The binder covers a mostly helical surface of a HEPN domain-containing protein from the TACK group, formed by one stretch near the start of the chain and another at its end. The binder is a nanobody, numbered sequentially rather than by an antibody scheme. Every structure and binding effect described here is computed, not measured.

Target: MSKEHIKRWLTKAHENLRVAESATREGFYSAACFHSQQAAELALKGLILHKLGIQQLTHSLTELAERVSEVEQLSLPSLEDLRWLQDRYLQARYPNARLSEYSRDEAERALRIAKKVLEEVAERVR

Starting binder: EVQLVESGGGVVQPGGSLRLSCVASRIDVELSDMAWYRQTPGNQRDWLATIAHTGSLNYADSVKGRFTVSRDNAKNTVYLQMNSLRPEDTALYYCRDNLFGYWGQGTLVTVSS

In silico complex, binder last:
């Protein structure tokens, strides 16, 4: 698969990370978690497409991470961290999935997880 | 981890020029917002210049017209061209990735006769 395809996925992943950073600064913590998950998801999907030529339809970070581990030795965040982040995505996407408010600590943790994923993927595509 | 490695510092006379380099790992400088800062002892780091992912350039008034930021995406490297150097430009110069929040270790520039 050409490097142009993976670059498109990484560009979208960086856009989501940029939105998540801005959302955190502005106090929109559920949006920050949502876009942090999207950044990680897009980066992993781009890497899988690049290495295997297979497009993934799942939103599950743990499934994507397991798929990547079959072909790459990445230092990804733990499956616990990835599951934690994907749960925030699900909670943010569906009204009434979560009644409690999102916190700044959650937004910051989501950003750290997403940044780590993007860092590991970037190393593998250069 | 992300590493930003600055180089190109040294000792120059007033009016001289230097080109600083910042080589990045584990991030793409093209997709990030990269910046240069400098620091003198006992002071906070002062922002100098930014090259955004869009290619947009911004400069602090203190260096506008003398310093130019640029990048080479193929080498994953950001540059700071410093011209018409003055003794007050003496400082430790840092590269920063403003999206991921990482700093380099810095490279020393001394402007002295």
């Amino acid at each position: 698969m050409s490097k142009e395809h993976i670059k498109r996925w990484l560009t979208k992943a960086h856009e989501n990370l940029r939105v998540a950073e801005s959302a955190t600064r502005e106090g929109f913590y559920s949006a920050a978690c949502f876009h942090s998950q999207q950044a990680a998801e897009l980066a992993l999907k781009g890497l899988i497409l690049h290495k295997l030529g297979i497009q993934q339809l799942t939103h599950s970070l743990t499934e994507l991470a397991e798929r990547v581990s079959e072909v790459e030795q990445l230092s990804l965040p733990s499956l616990e961290d990835l599951r934690w982040l994907q749960d925030r995505y699900l909670q943010a996407r569906y009204p009434n999935a979560r009644l409690s408010e999102y916190s700044r600590d959650e937004a910051e943790r989501a950003l750290r997880i997403a940044k780590k994923v993007l860092e590991e993927v970037a190393e593998r595509v250069r | 981890e992300v590493q930003l490695v600055e180089s190109g510092g040294g000792v120059v006379q007033p009016g001289g020029s230097l080109r600083l380099s910042c080589v990045a790992s584990r991030i793409d400088v093209e997709l990030s917002d990269m910046a240069w800062y400098r620091q003198t002892p006992g002071n906070q780091r002062d922002w100098l210049a930014t090259i955004a992912h869009t290619g947009s350039l911004n400069y602090a008034d203190s260096v506008k017209g003398r310093f130019t930021v640029s990048r080479d995406n193929a080498k994953n490297t950001v540059y700071l061209q410093m011209n018409s150097l003055r003794p007050e430009d003496t400082a430790l110069y840092y590269c920063r990735d403003n999206l991921f929040g990482y700093w380099g270790q810095g490279t020393l520039v001394t402007v002295s006769s």

Each mutant is built on the best design so far, the reference, and compared with it. Edits always name binder residues.

The first mutant is p.Leu31Tyr+p.Ser32Thr+p.Ser56Ala. In CDR1, Leu31 rests on target Leu10 and His14, its backbone hydrogen-bonded to Arg18, which Ser32 grazes; Ser56 in CDR2 has no stable contact. Predicted recognition improves, and this becomes the reference. Tyr31 keeps the old contacts and adds target Lys7 and Thr11, while Thr32 and Ala56 make none and binder Asp33 loses its salt bridge to Arg18. The broader ring may explain the gain, but the edits are not separated.

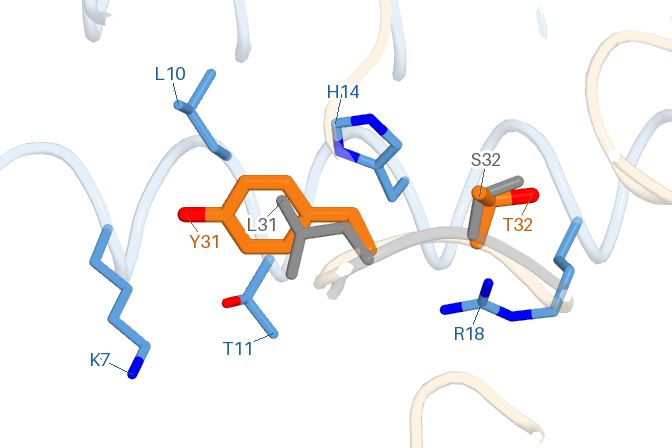
p.Leu31Tyr+p.Ser32Thr beside target Lys7, Leu10, Thr11, His14 and Arg18, with old side chains gray, new ones orange and the target's blue. Here and below, any dashes link polar atoms that lie close in one sampled model; the discussion ignores those that don't recur across predictions.

The edit p.Tyr102Phe removes the hydroxyl from a CDR3 residue that lies against target Glu119 and hydrogen-bonds to it. The binder shows a large loss in predicted affinity. No reliable pose emerges, so this reference may depend on that hydrogen bond.

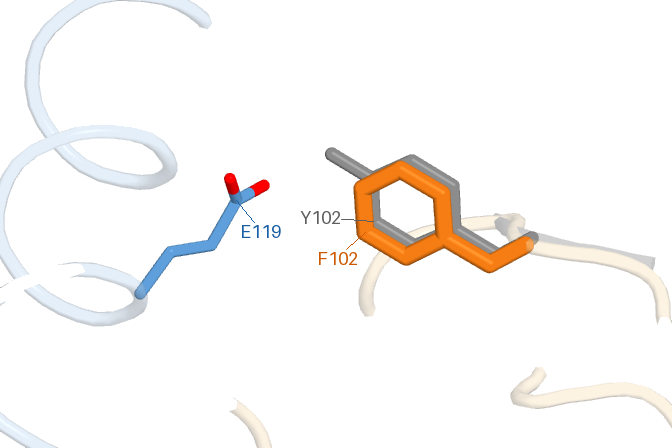
p.Tyr102Phe beside target Glu119.

In p.Ile27Leu+p.Leu99Pro+p.Phe100Ser, the CDR1 residue Ile27 has a backbone hydrogen bond to target Arg126. In CDR3, Leu99 touches target Leu17 and Arg18, and Phe100 sits among His14, Leu17, Lys115, Leu118 and Glu119. Predicted affinity falls steeply. The binder cannot be placed with confidence; lost hydrophobic bulk is a plausible cause, though no single edit can be blamed.

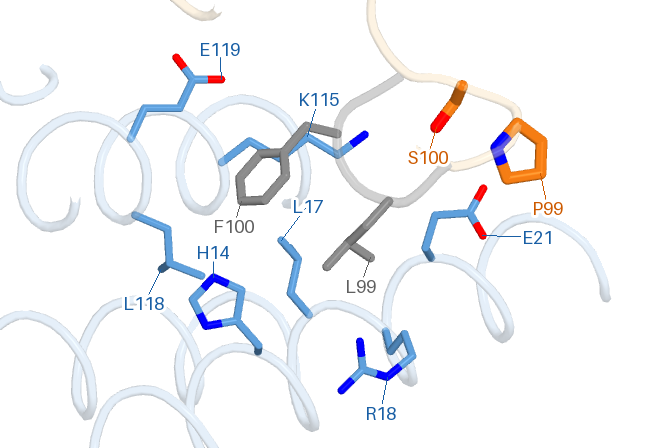
p.Leu99Pro+p.Phe100Ser overlaid on the reference pose, near target Leu17, Arg18 and Leu118.

Next, p.Ile27Glu alone puts a charge on the residue whose backbone bonds to target Arg126. Binding drops sharply, per the model, and the pose is uncertain. A backbone bond does not require isoleucine, so the side chain may instead support the loop, or the new acid may be repelled by target Glu119.

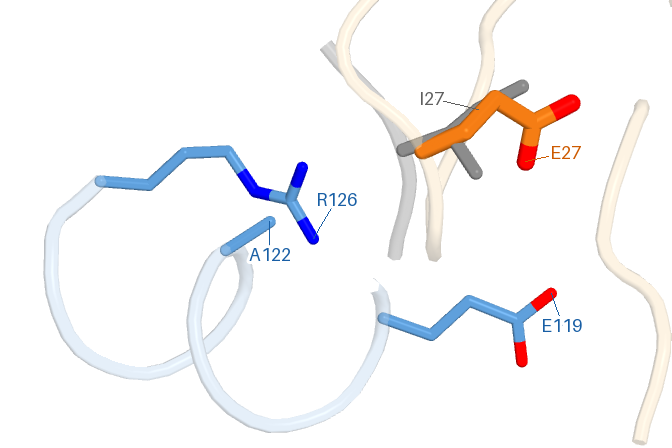
p.Ile27Glu with target Glu119, Ala122 and Arg126.

With p.Tyr31His, a smaller ring replaces the one spanning target Lys7, Leu10, Thr11 and His14. The mutant is predicted to associate far less readily than the reference, and has no dependable pose. Since leucine also serves here, hydrophobic surface probably matters more than having a ring.

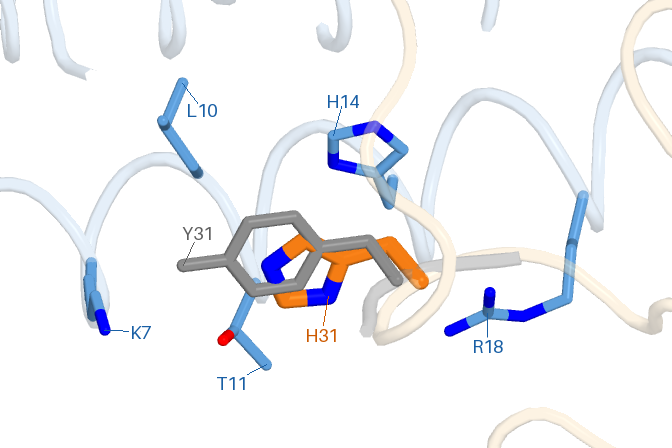
p.Tyr31His beside target Lys7, Leu10, Thr11, His14 and Arg18.

The edit p.Tyr102Gly strips away the whole side chain that meets target Glu119. Predicted recognition is much poorer, with no settled pose. Glycine offers neither packing nor a side-chain hydrogen bond, and may also loosen the loop.

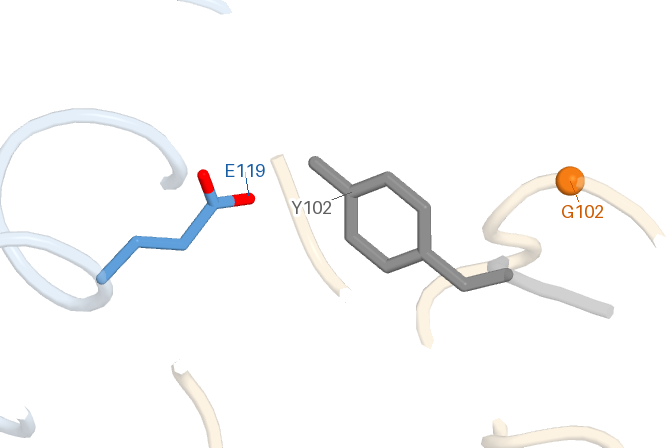
p.Tyr102Gly overlaid on the reference pose, near target Glu119.

The mutant p.Ala52Met+p.Asn58Lys+p.Asn98Tyr alters CDR2 and CDR3 residues that have no lasting hold on the target. It shows a large loss in computed affinity and no trustworthy pose. The contacts do not explain this; the larger side chains might disturb the binder's own loops.

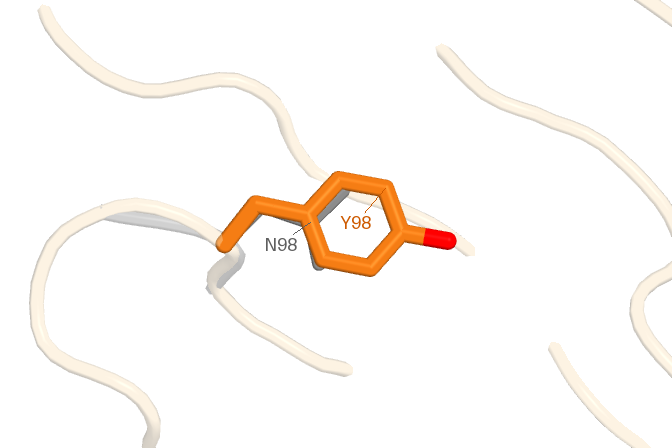
p.Asn98Tyr, with no target residue close enough to draw.

The edit p.Leu99Asn makes the side chain on target Leu17 and Arg18 polar at a similar size. Predicted affinity falls a long way, and the model finds no convincing pose. An amide is probably a poor partner for leucine and the aliphatic stem of arginine.

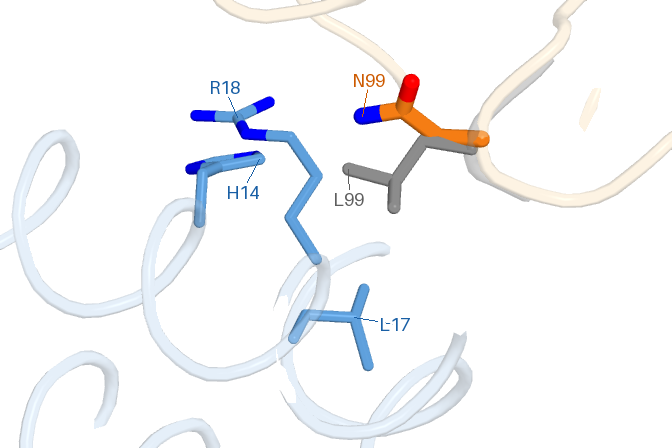
p.Leu99Asn overlaid on the reference pose, near target His14, Leu17 and Arg18.

In p.Tyr31Asn+p.Leu99Ser+p.Phe100Tyr, the affected residues cover target Leu10 and His14, Leu17 and Arg18, and Leu118 and its neighbors, respectively. Binding drops heavily, per the model, leaving the pose unresolved. Each edit adds polarity against a partly hydrophobic surface, but their shares of the loss are unknown.

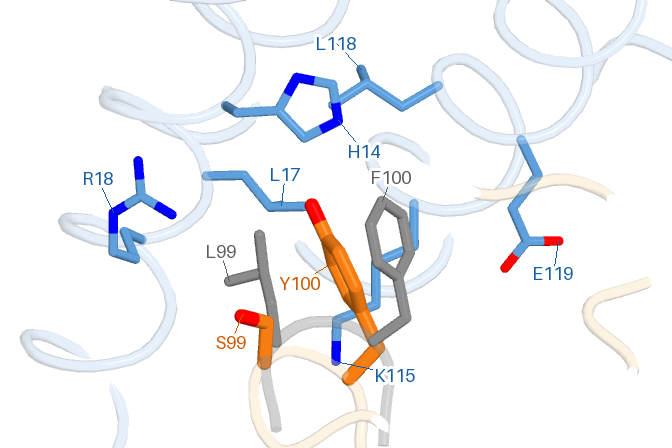
p.Leu99Ser+p.Phe100Tyr overlaid on the reference pose, near target Leu17, Arg18 and Leu118.

The edit p.Asp28Leu replaces a CDR1 acid that forms a salt bridge with target Arg126. The mutant is predicted to outperform the reference by a wide margin, and takes its place. Leu28 lies against target Ala122 and Arg126. Burying nonpolar surface here appears to be worth more than an ion pair that competes with water.

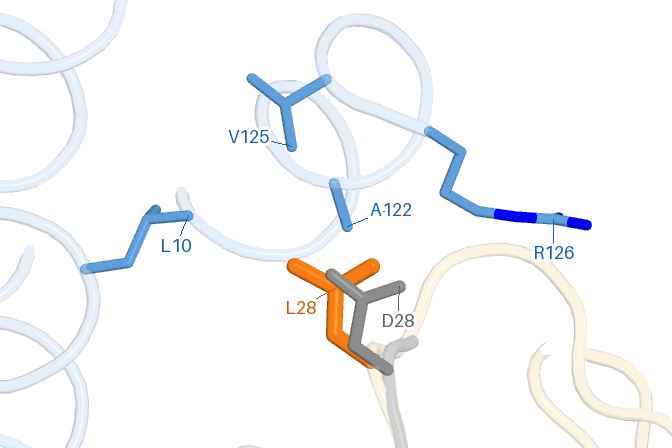
p.Asp28Leu beside target Leu10, Ala122, Val125 and Arg126.

The mutant p.Ile27Ala+p.Tyr31Asn+p.Phe100Gly shrinks each residue it edits. Ile27 now just brushes target Ala122, Tyr31 covers Leu10, Thr11 and His14, and Phe100 bridges the two target stretches. Predicted association is far weaker, with no reliable placement. The combined loss of packing is the likely reason.

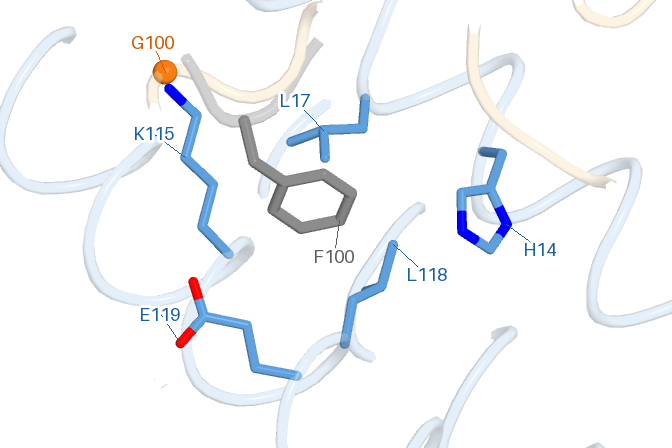
p.Phe100Gly overlaid on the reference pose, near target His14, Leu17 and Leu118.

In p.Tyr31Arg+p.His53Gln+p.Tyr102Asp, Tyr31 starts on the target's Leu10 patch, His53 in CDR2 leans on and hydrogen-bonds to target Arg18, and Tyr102 does the same with Glu119. Predicted recognition is much poorer, and the pose is undetermined. Arginine may sit badly near target Lys7 and Arg18, though this mutant does not isolate it.

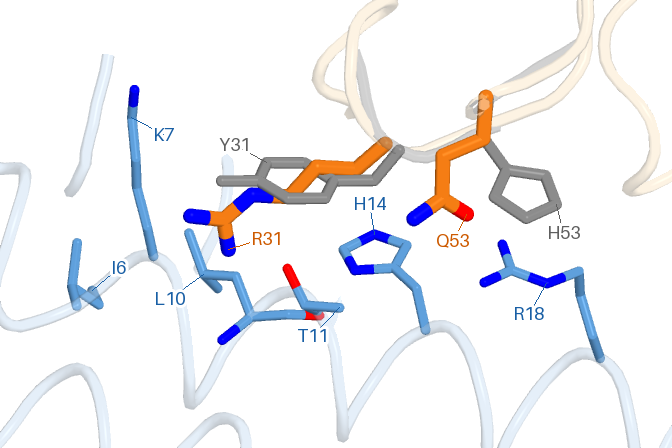
p.Tyr31Arg+p.His53Gln overlaid on the reference pose, near target Lys7, Leu10, His14 and Arg18.

The edit p.Thr32Ile changes a CDR1 residue with no regular target contact. The binder shows a gain in predicted affinity and becomes the reference. Ile32 only grazes target His14, while binder Phe100 stops packing there. These contacts hardly account for the gain, which might come from a better-supported loop.

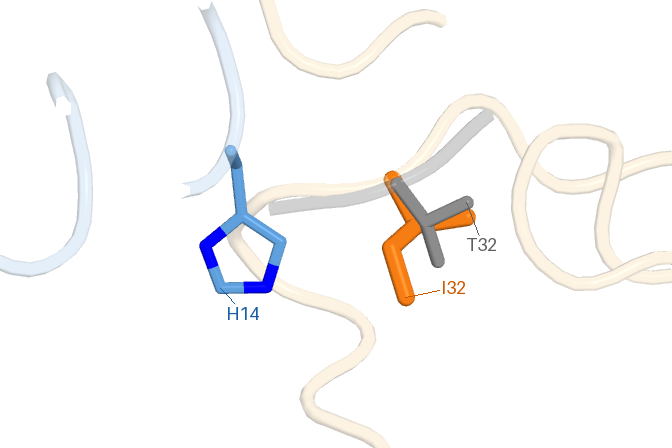
p.Thr32Ile beside target His14.

With p.Leu99Ile, the side chain on target Leu17 and Arg18 stays hydrophobic but branches nearer the backbone. Predicted affinity falls. Ile99 keeps both contacts, reaches target Glu21 and adds a backbone hydrogen bond to Lys115. The extra contacts do not explain a loss; leucine's shape may simply fit better.

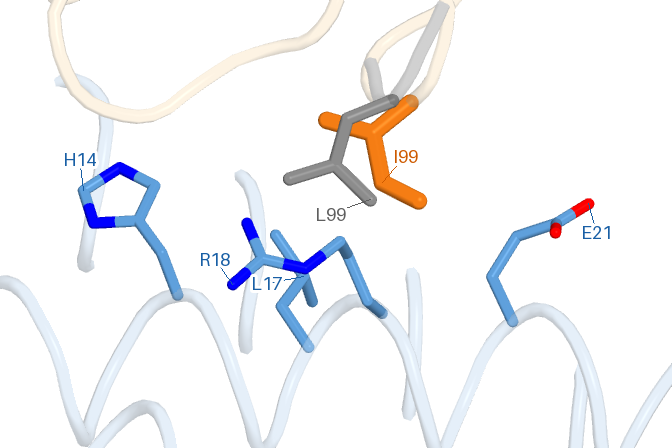
p.Leu99Ile beside target His14, Leu17, Arg18 and Glu21.

The edit p.Arg26Lys keeps the charge of a CDR1 residue that forms salt bridges with target Glu120 and Glu123. Binding holds about steady, per the model, and the reference stays. Lys26 merely rests against Glu123, suggesting that those salt bridges add little, at least while a positive charge remains.

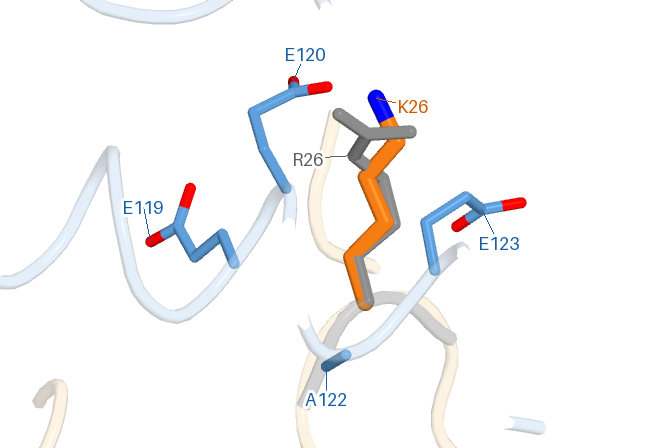
p.Arg26Lys beside target Glu119, Glu120 and Glu123.

On its own, p.Asn98Tyr enlarges a CDR3 residue that stays clear of the target. The mutant is predicted to underperform the reference. Tyr98 makes no stable contact either, but binder Val2 loses its packing on target Glu119, which hints at an indirect shift within the binder.

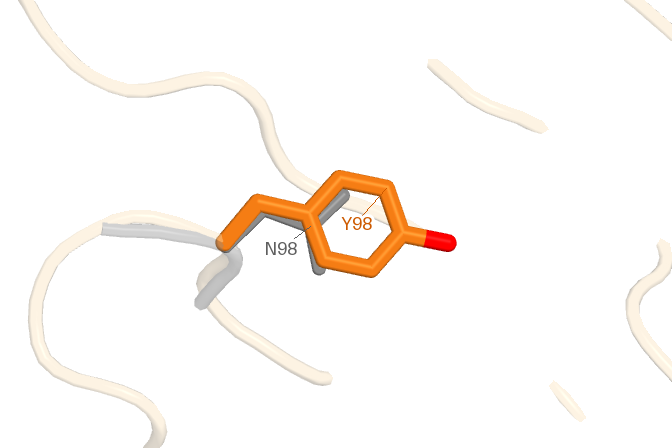
p.Asn98Tyr, with no target residue near enough to show.

In p.Leu28Phe+p.Tyr31Asn+p.Tyr102Phe, Leu28 by now touches target Ala122, Val125 and Arg126, Tyr31 covers Leu10, Thr11 and His14, and Tyr102 bonds to Glu119. The mutant is predicted to associate far less readily. Phe28 additionally reaches Leu10, and binder Leu99 gains a backbone bond to Lys115. However, Asn31 gives up Leu10 and Thr11 while hydrogen-bonding to His14, Phe102 scarcely meets Glu119, and binder His53 loses its hydrogen bond to Arg18. The losses probably outweigh the additions, so Phe28 cannot be judged separately.

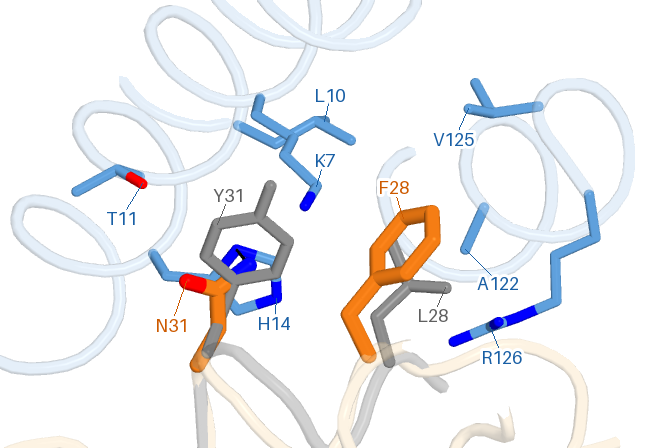
p.Leu28Phe+p.Tyr31Asn beside target Leu10, His14, Ala122, Val125 and Arg126.

The edit p.Phe100Arg replaces the ring among target Leu17, Lys115, Leu118 and Glu119. Predicted recognition is far poorer, and no credible pose remains. Although Glu119 offers an opposite charge, arginine probably suits neither the leucines nor Lys115.

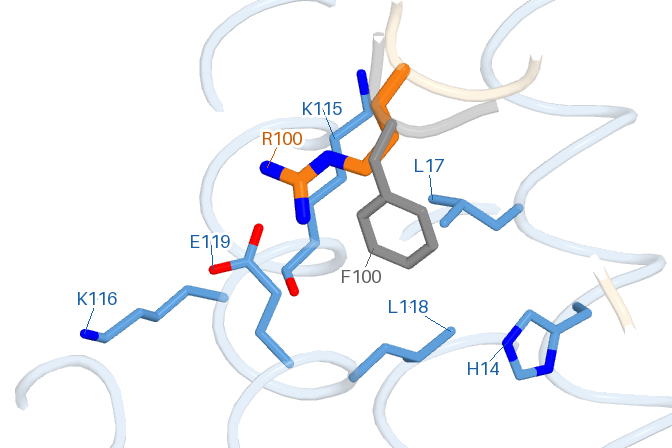
p.Phe100Arg overlaid on the reference pose, near target Leu17, Lys115, Leu118 and Glu119.

Alone, p.Tyr102Asp puts an acid in place of the ring that touches and hydrogen-bonds to target Glu119. Predicted affinity is on a par with the reference, which is kept. Asp102 makes no stable contact, but binder Arg26 now packs and forms a salt bridge with Glu119, and Ile32 settles onto target His14. These shifts may compensate, so the tyrosine's hydrogen bond looks dispensable in this background.

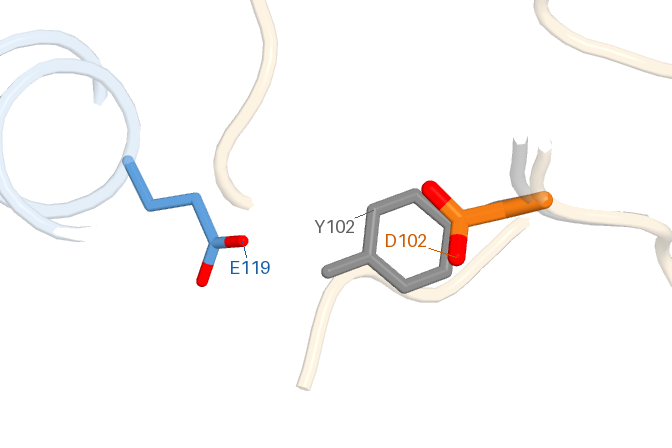
p.Tyr102Asp beside target Glu119.

The best design overall is the reference established by p.Thr32Ile. Relative to the start it carries p.Asp28Leu+p.Leu31Tyr+p.Ser32Ile+p.Ser56Ala, and it is predicted to bind far better, with a confidently modelled interface.

Final binder: EVQLVESGGGVVQPGGSLRLSCVASRILVEYIDMAWYRQTPGNQRDWLATIAHTGALNYADSVKGRFTVSRDNAKNTVYLQMNSLRPEDTALYYCRDNLFGYWGQGTLVTVSS

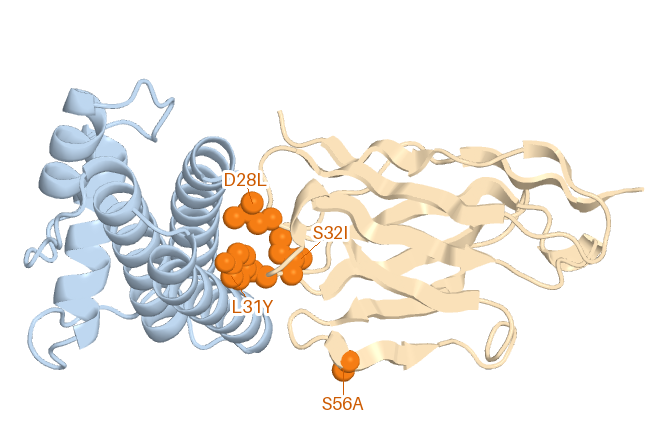
The whole final complex, target pale blue and binder pale orange, with side chains that differ from the start as orange spheres.

The predictions favor hydrophobic cover across both stretches of this target. On the binder, that means leucine at 28 against target Ala122, Val125 and Arg126; tyrosine at 31 over Leu10, Thr11 and His14; leucine at 99 on Leu17 and Arg18; and phenylalanine at 100 between Leu17 and Leu118. Isoleucine is favored at 32 despite little direct contact.

Around this core, binder His53 bonds to target Arg18, and either arginine or lysine serves at 26 beside the target's glutamates. Tyrosine is the safest choice at 102 opposite Glu119: aspartate matches it in the final background, whereas phenylalanine and glycine fare badly in an earlier one. The predictions argue against small polar or charged residues in the core, an acid at 27, isoleucine at 99 and tyrosine at 98.